Reshaping an antibody Fv against a Planctomycetia thioredoxin

A glutamine on a strand of this Planctomycetia thioredoxin is ringed by hydrogen bonds from the starting antibody's heavy chain. Beside it lies an aspartate-bearing loop, and the site continues along the strand to a helix near the C terminus. Nothing here is measured: the structures and outcomes are all computed predictions.

Target: MTRGPGTCPASLPRSASVESVPLSSSPANTQPTEADSGPALVYADDSNFDEVVLQAKGPVLVDFYADWCGPCQQLAPVLERVSQDLTEGRIVKVNVDQNPQLAARYNIQALPTLLVFVDGQVVQKAMGMQSEQEIRSLLQ

Starting Fv: VH: EVQLQQSGPELVKPGASVKISCKASGYTFTDHAMNWVKQSHGKNLEWIGLITTNKGSTRYNQKFKGKATLTVDKSSRTAYMELLSLTSEDSAVYYCARLGSVGSAMAVWGAGTTVTVSS VL: DIQMTQTTSSLSASLGDRVTISCRASQDISNELHWYQQKPDGTVNLLIFYADELQSGVPSRFSGSGSGTDYSLTISNLEQEDIATYFCQQNFFFPWTFGGGTKLEIK

A model of the two together, with the target as the first chain:
Amino acid sequence: MTRGPGTCPASLPRSASVESVPLSSSPANTQPTEADSGPALVYADDSNFDEVVLQAKGPVLVDFYADWCGPCQQLAPVLERVSQDLTEGRIVKVNVDQNPQLAARYNIQALPTLLVFVDGQVVQKAMGMQSEQEIRSLLQ
Amino acid sequence: EVQLQQSGPELVKPGASVKISCKASGYTFTDHAMNWVKQSHGKNLEWIGLITTNKGSTRYNQKFKGKATLTVDKSSRTAYMELLSLTSEDSAVYYCARLGSVGSAMAVWGAGTTVTVSS
Amino acid sequence: DIQMTQTTSSLSASLGDRVTISCRASQDISNELHWYQQKPDGTVNLLIFYADELQSGVPSRFSGSGSGTDYSLTISNLEQEDIATYFCQQNFFFPWTFGGGTKLEIK
């Protein structure tokens, strides 16, 4: 086990060959800007991070993840479930492989890492798998 | 040289209020939230809450809601804590503390402000 | 609330000794555990964050370890300036909470 329950290193160790190619998991990653997607869960990259995280009203929980990270995959449905009934705040997901500059900016060293932003300032951090109750507590 | 300079000691009567200050220097004040911590009897530390320094949003320890009010003044780079309806149980040293790296720990502390509630 | 317990309230040791201070959380805190040093004059310094990461400027004789609910701060080669009270703190869930402190004296 790595440090903390259910974490991966922030980048895949470049040791020997991994014989299997990670399955690409998000071919239909539509931007959640329309009324039929939950406005409480958004994907971010370098181009929209300021708008959806730093300038957002209310608390923002940012999940830094990678597709090859098992605990990240386990966390995803929990985050989606929480997002469905948020009355305030937002959940934002950032893929660290696609956004290495954001991961470096926030010194992400383990996955998943959850950062809580309020008024564009980080006020709390949690690492590894989190229960639904723990995630709701971070957003309070 | 990041520094947090706190206001001096306060001697106050029960039932009064007090407002203590924490002036920041050596960094961009509006980039880091400010925390407040109570130390009772020179030993027990309790987190009071935090305030974002750009817009003043607060999170409080439930124990201190109604007791403490956190504010900031960006133009003077100063955070404030007001304690209301003082009792002898509010006698303590109060620290301001800024988070260091991204959301990790309280890396910079003020020297503390002693509040003594006495008749 | 998550309770943080430092069962040893005071310790006495000699210069050059290796000292270990323990901290236990009432639940798994995923290494969201920090160590602070409070000098006798009240000055508070961060020593270790995330259980085992050394804060910049802190001497390498300080180290942290542990996981889950059990964490330790180790001071090797004890020096006179290490006279202080040491607190652990979790920031896994609000409210953030501190251990009761371990006072270290050099005999």

Numbering is sequential along each chain. Antibody residues are marked heavy or light, and all others are the target's. Each step is built on, and compared with, the best design so far, the incumbent.

Step 1. Heavy L50K and K55R replace a leucine resting on Val123 and a lysine lying against Asp119. Benchmarked against the incumbent, the variant ranks far lower for predicted binding. It has no reliable placement on the target. Putting a charge against valine is a plausible cost, though the swaps cannot be separated.

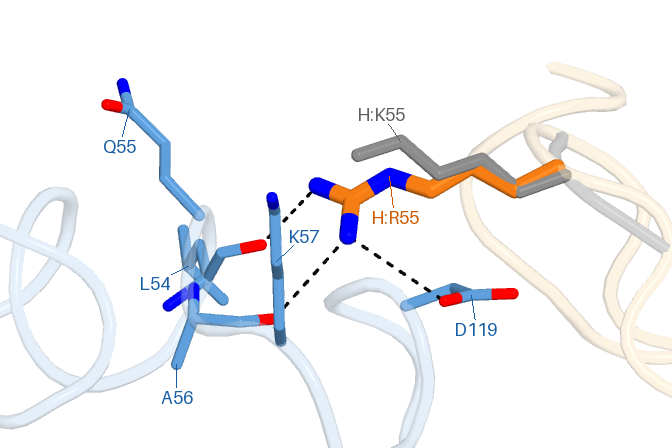
Heavy K55R near Asp119 and Lys57, with the old side chain gray, the new one orange and target residues blue. These views use one predicted model apiece and draw its polar contacts as dashes; some don't hold up in repeat predictions, and the text doesn't count them.

Step 2. Heavy T52V changes a threonine that contacts Val118, Asp119 and Gln121 and hydrogen-bonds to the aspartate; light F93W changes a ring against Glu134 and Ser137. The pair is a large predicted loss for binding. The complex cannot be placed with confidence. Valine keeps threonine's shape without its hydroxyl, which may matter, as may tryptophan's bulk.

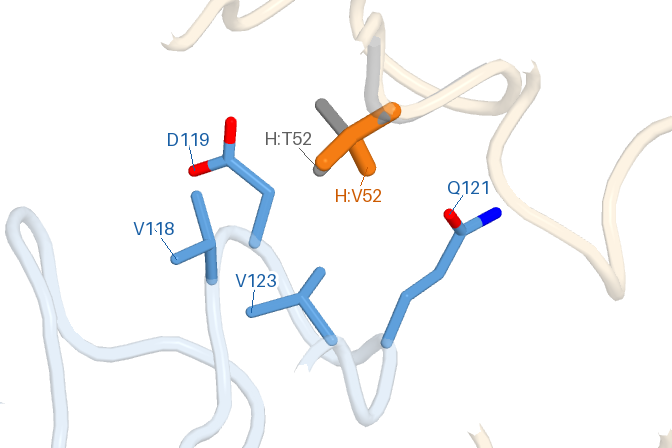
Heavy T52V with Val118, Asp119, Gln121 and Val123.

Step 3. The swap is light S30M, at a serine that only grazes Met127. The modelled hold on the target is neither tighter nor looser. Methionine brushes Pro5, Met127, Gly128 and Met129, apparently without settling against any of them. The serine stays.

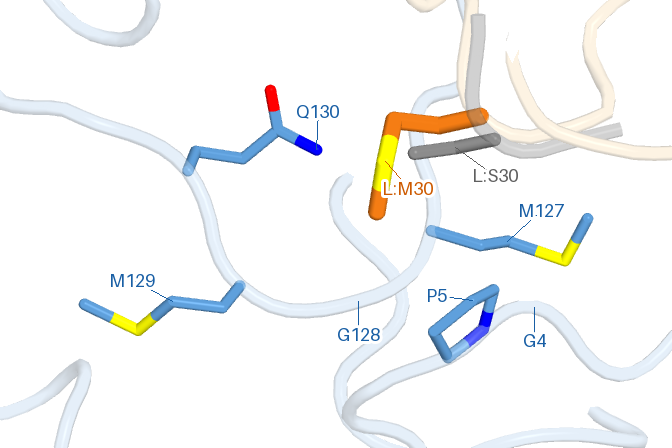
Light S30M near Pro5, Met127, Gly128 and Met129.

Step 4. Light Y50F removes the hydroxyl from a ring lying on Lys125 and Met127, and light F94D replaces a ring against Gln124. Upon these swaps, the complex is predicted to form more readily, and the variant becomes the incumbent. Light Phe50 keeps the same partners, while light Asp94 just reaches Ser137. Light Glu32 gains a hydrogen bond to the Ala126 backbone, and heavy Asn54 loses its bond to Gln121. These polar surroundings may suit aspartate better than a ring, but neither swap is isolated.

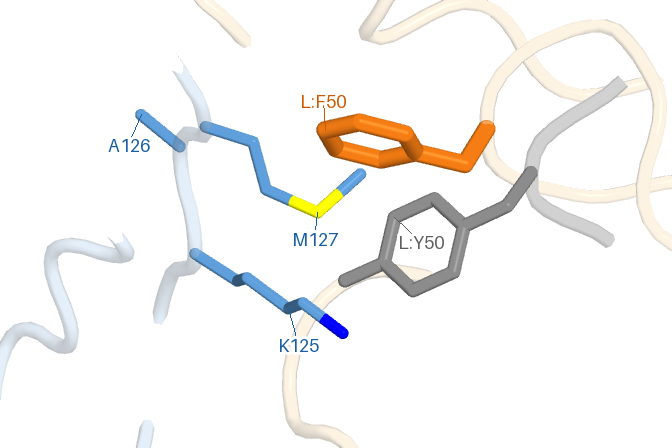
Light Y50F with Lys125, Ala126 and Met127.

Step 5. Light F50Y restores the hydroxyl over Lys125 and Met127, and light F93L replaces a ring against Glu134. The variant ranks above the incumbent for predicted binding and takes its place. Both residues keep their partners. Heavy Asn54 regains its Gln121 bond, light Asn31 meets Gly4 and light Trp96 meets Gln124, while light Glu32 loses its Ala126 bond and light Phe92 leaves Gln130. Leucine may fit the helix more easily. With tyrosine back, the progress so far rests on light F93L and F94D together.

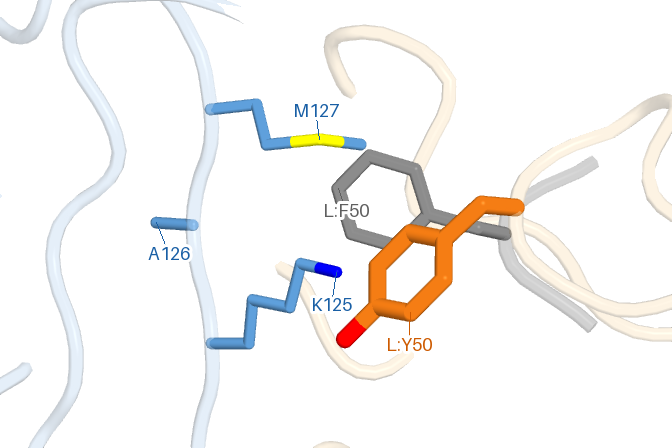
Light F50Y with Lys125, Ala126 and Met127.

Step 6. Heavy A33W enlarges an alanine whose backbone bonds to Gln121; heavy S57G strips a serine that bonds to Asp119 through both side chain and backbone. Together they are a major loss for predicted binding. No dependable complex emerges. Tryptophan may crowd the strand, and glycine has no hydroxyl to offer the aspartate.

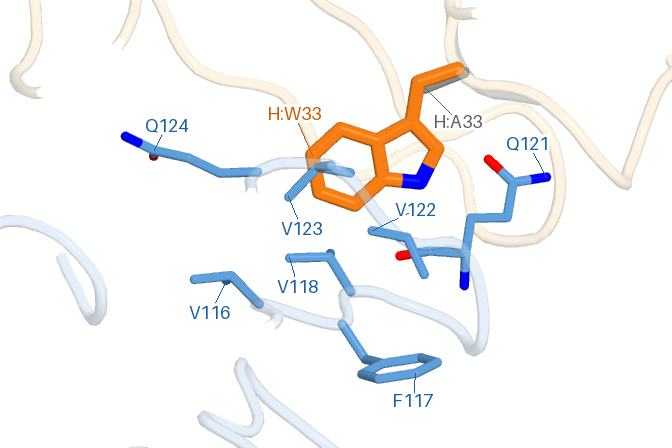
Heavy A33W, laid onto the earlier design's pose, near Gln121, Val122 and Val123.

Step 7. The swaps are heavy T30N, where the backbone bonds to Gln121, and heavy S57Y, at the serine bonded to Asp119. The predicted hold is much looser. Heavy Asn30 keeps its backbone bond, but heavy Tyr57 lies against Val118 and Asp119 without hydrogen bonding. The backbones of heavy Asn54 and Lys55 now bond to Asp119, and heavy Asn54 lets go of Gln121. The ring probably disturbs this closely fitted loop, though the other swap may contribute.

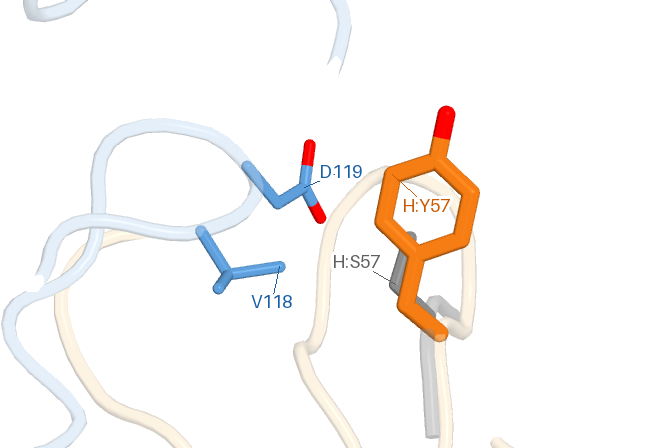
Heavy S57Y with Val118 and Asp119.

Step 8. Heavy K55N changes the lysine against Asp119, and light N31V the asparagine against Gly4. With these swaps, the modelled complex forms far less readily. The antibody sits differently, with heavy Asn55 bonded to the Asp46 backbone and light Val31 finding no lasting partner. Losing a positive charge beside Asp119 could matter, but the shift obscures the cause.

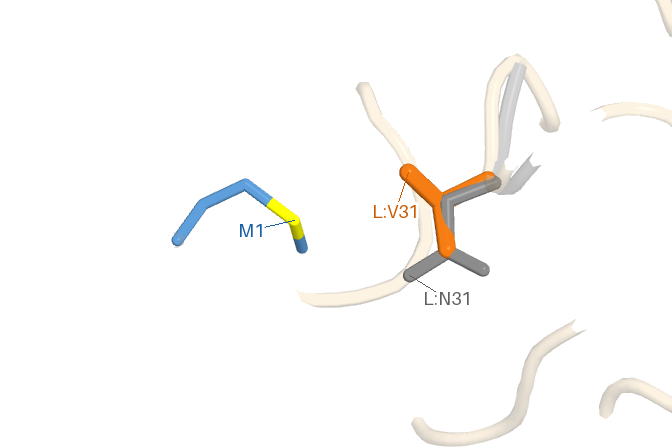
Light N31V near Met1, with the old binder laid onto the new pose.

Step 9. Heavy T52H replaces the threonine on Val118 and Asp119; heavy R59N replaces an arginine now bonded to Gln124 and the Leu138 backbone. Against the incumbent, the variant ranks far lower for predicted binding. The antibody again shifts, putting heavy His52 against Arg105 and bonding heavy Asn59 to the Gly120 backbone. Histidine may not reproduce the threonine's close fit, and asparagine lacks arginine's reach.

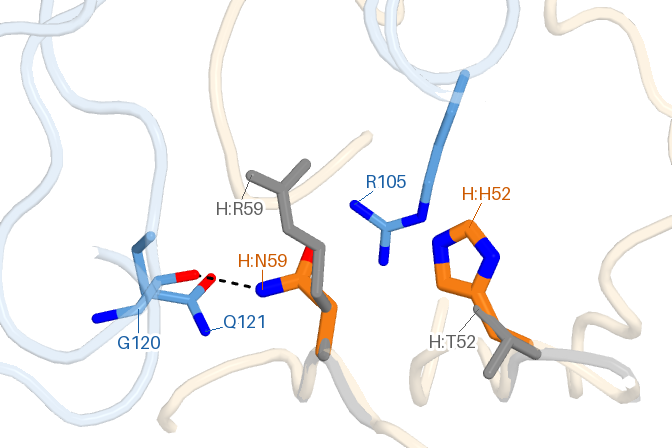
Heavy R59N and T52H near Arg105, Gly120 and Gln121, with the old binder laid onto the new pose.

Step 10. Heavy N54H replaces an asparagine bonded to Gln121 and the Asp119 backbone, and heavy K55H replaces the lysine against Asp119. The pair is a large loss for computed binding. Heavy His55 does bond to Asp119, but heavy His54 only skims both former partners. Heavy Ser57 loses its backbone bond to Asp119, and light Glu53 its salt bridge with Arg3. The asparagine's bridging role seems hard to replace.

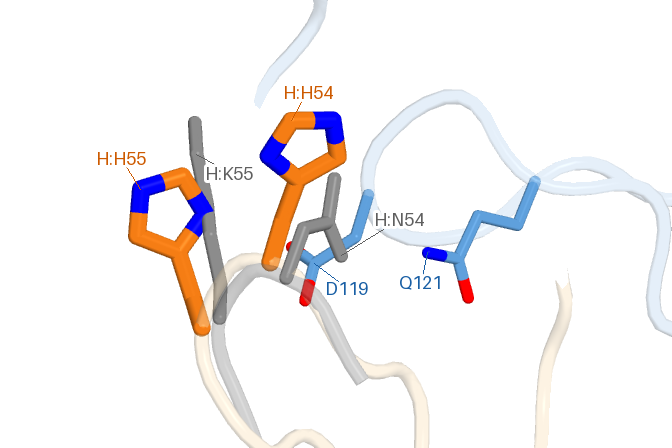
Heavy N54H and K55H with Asp119 and Gln121.

Step 11. The swaps are heavy T52A, at the threonine bonded to Asp119, and heavy R59H, at the arginine reaching Gln124 and Leu138. The expected hold is far looser. The antibody finds no convincing placement. Valine, histidine and alanine at heavy 52 all lack the hydroxyl, which suggests that it matters, although each arrives with a second swap.

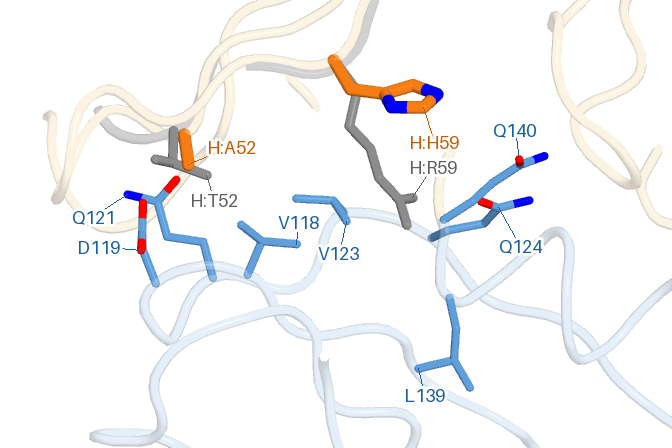
Heavy R59H and T52A, laid onto the earlier design's pose, near Asp119, Gln121, Gln124 and Gln140.

Step 12. Heavy N54D puts an acid in place of the asparagine bridging Asp119 and Gln121; light F92W enlarges a ring against Glu134. The complex is predicted to form much less readily. Light Trp92 contacts Ala126, Gln130 and Glu134, bonding to the glutamate and, through its backbone, to Gln124. Heavy Asp54, however, hardly reaches Gln121. It cannot donate hydrogen bonds as the amide does and brings like charge near Asp119, making it the likelier cause.

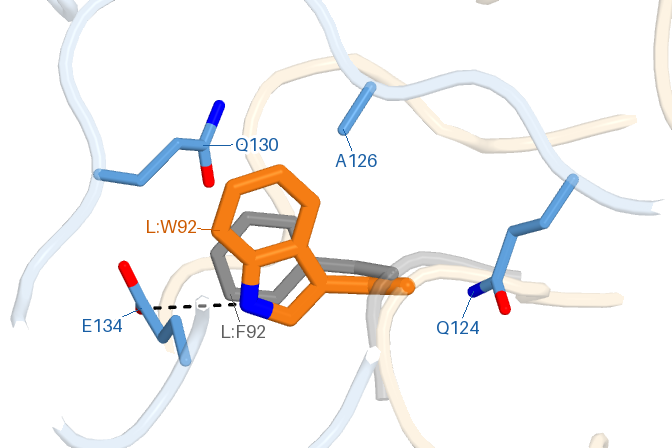
Light F92W with Gln124, Ala126, Gln130 and Glu134.

Step 13. Light F92S alone replaces the ring against Glu134. The variant ranks higher for predicted binding and becomes the incumbent. Light Ser92 hydrogen-bonds to Glu134, as light Ser30 now does too. Light Glu32 bonds to Gln130, and light Asn31 moves from Gly4 to Pro5. A small hydroxyl side chain probably satisfies the carboxylate while leaving room for its neighbours to approach.

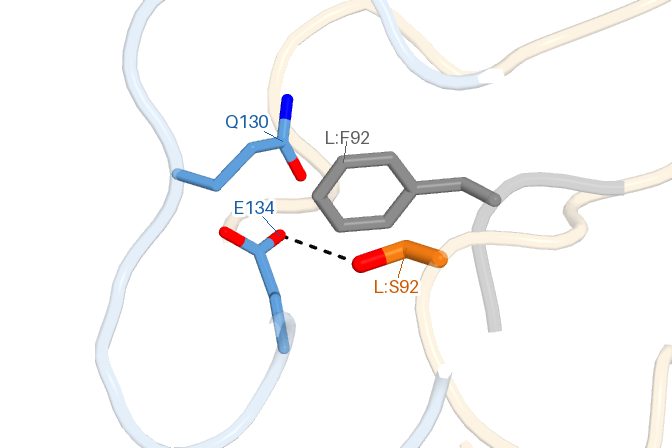
Light F92S with Gln130 and Glu134.

Step 14. Heavy D31S changes an aspartate at the fringe of Gln121, and light N91S an asparagine whose backbone bonds to Gln124. The pair is a predicted loss for binding. Both serines keep those same contacts, so the interface offers no explanation.

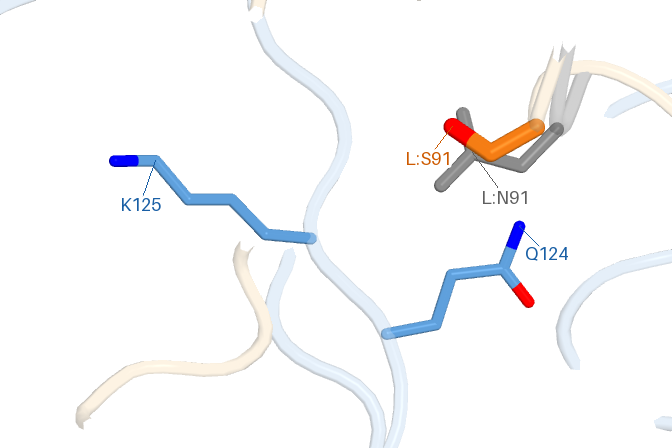
Light N91S with Gln124 and Lys125.

Step 15. The swaps are light E32Q, at a glutamate against Ala126 and bonded to Gln130 and the Met127 backbone, and light E53Y, at a glutamate that now merely brushes Met127. The predicted hold is tighter, and this variant is the new incumbent. Light Gln32 keeps Ala126 and the backbone bond but gives up Gln130. Light Tyr53 lies against Arg3, Gln109 and Met127. A neutral amide may be easier to bury, and the ring covers more surface; either could account for the gain.

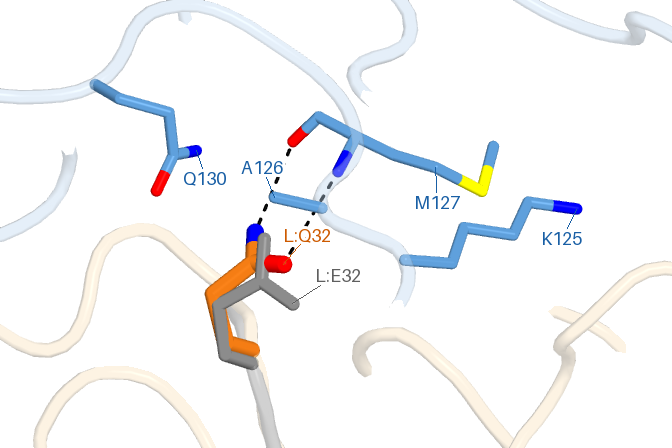
Light E32Q with Lys125, Ala126, Met127 and Gln130.

Step 16. Light N31R replaces the asparagine on Pro5, and light S92K the serine bonded to Glu134. Upon these swaps, the modelled complex forms less readily. Light Lys92 makes a salt bridge with Glu134 and bonds to Gln130, but light Ser30 loses Glu134 and heavy Asn54 its Gln121 bond. Light Arg31 bonds to the Arg3 backbone, bringing two positive charges close. Repulsion there, or crowding by the lysine, may outweigh the salt bridge.

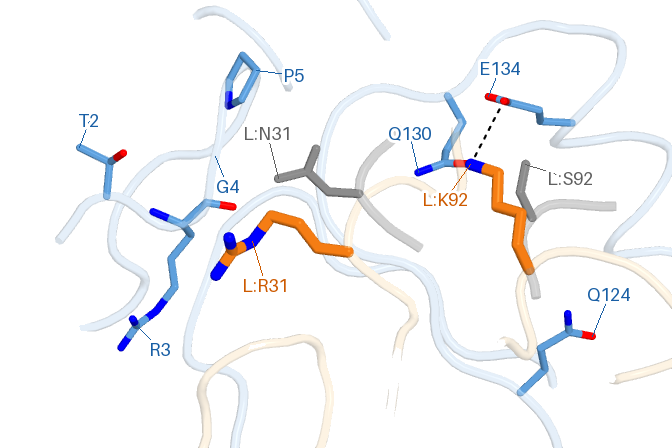
Light S92K and N31R with Arg3, Pro5, Gln130 and Glu134.

Step 17. Heavy S104P changes a serine that grazes Lys125, and light N91E the asparagine whose backbone bonds to Gln124. The variant ranks about level with the incumbent for predicted binding and is not kept. The proline stays peripheral, while light Glu91 retains the backbone bond and leans on Gln124. Light Gln32 gains contact with Gln130 and light Ser67 leaves Pro5, changes that may roughly cancel.

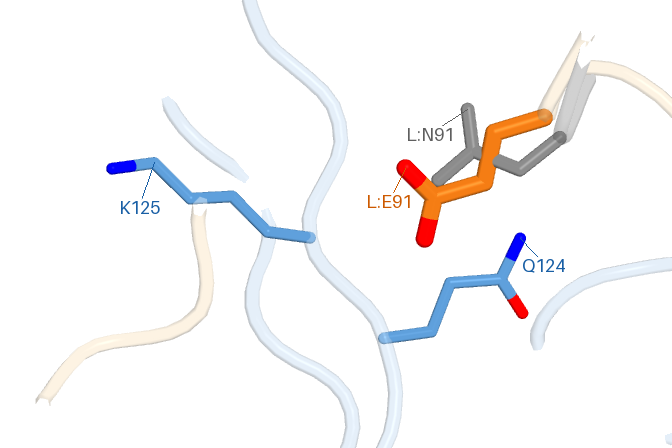
Light N91E with Gln124 and Lys125.

The best design is the one from step 15, carrying light E32Q, E53Y, F92S, F93L and F94D with the original heavy chain. Its predicted binding is far better than the start's, and its interface is modelled with confidence.

Final Fv: VH: EVQLQQSGPELVKPGASVKISCKASGYTFTDHAMNWVKQSHGKNLEWIGLITTNKGSTRYNQKFKGKATLTVDKSSRTAYMELLSLTSEDSAVYYCARLGSVGSAMAVWGAGTTVTVSS VL: DIQMTQTTSSLSASLGDRVTISCRASQDISNQLHWYQQKPDGTVNLLIFYADYLQSGVPSRFSGSGSGTDYSLTISNLEQEDIATYFCQQNSLDPWTFGGGTKLEIK

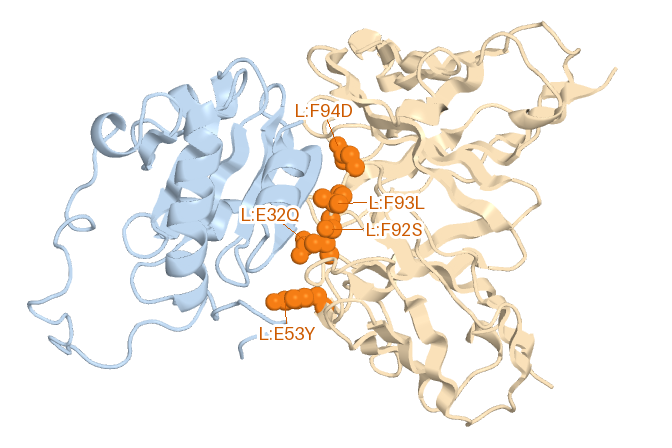
The final complex, with the target pale blue, the binder pale orange and side chains that differ from the start as orange spheres.

At Asp119 and Gln121, the predictions favor compact hydrogen-bonding side chains: heavy Thr52, Thr53, Asn54 and Ser57, supported by the backbones of heavy Thr30 and Ala33, with heavy Lys55 alongside. Every variant that alters this CDR-H2 loop fares far worse, though always with paired swaps. Val123 is covered by heavy Leu50 and Leu99, so nonpolar side chains look best there.

Along the strand, the predictions favor light Trp96 and the light Asn91 backbone at Gln124, an amide at light 32 for Ala126 and the Met127 backbone, and aromatic rings at light 50 and 53 around Met127. At the helix, they favor serines at light 30 and 92 bonding to Glu134, with light Leu93 and Asp94 replacing the neighbouring phenylalanines; only light F92S is shown to help on its own. They argue against rings or lost hydrogen bonds around Asp119, an acid at heavy 54, a charge against Val123, and long basic residues at light 31 and 92 together.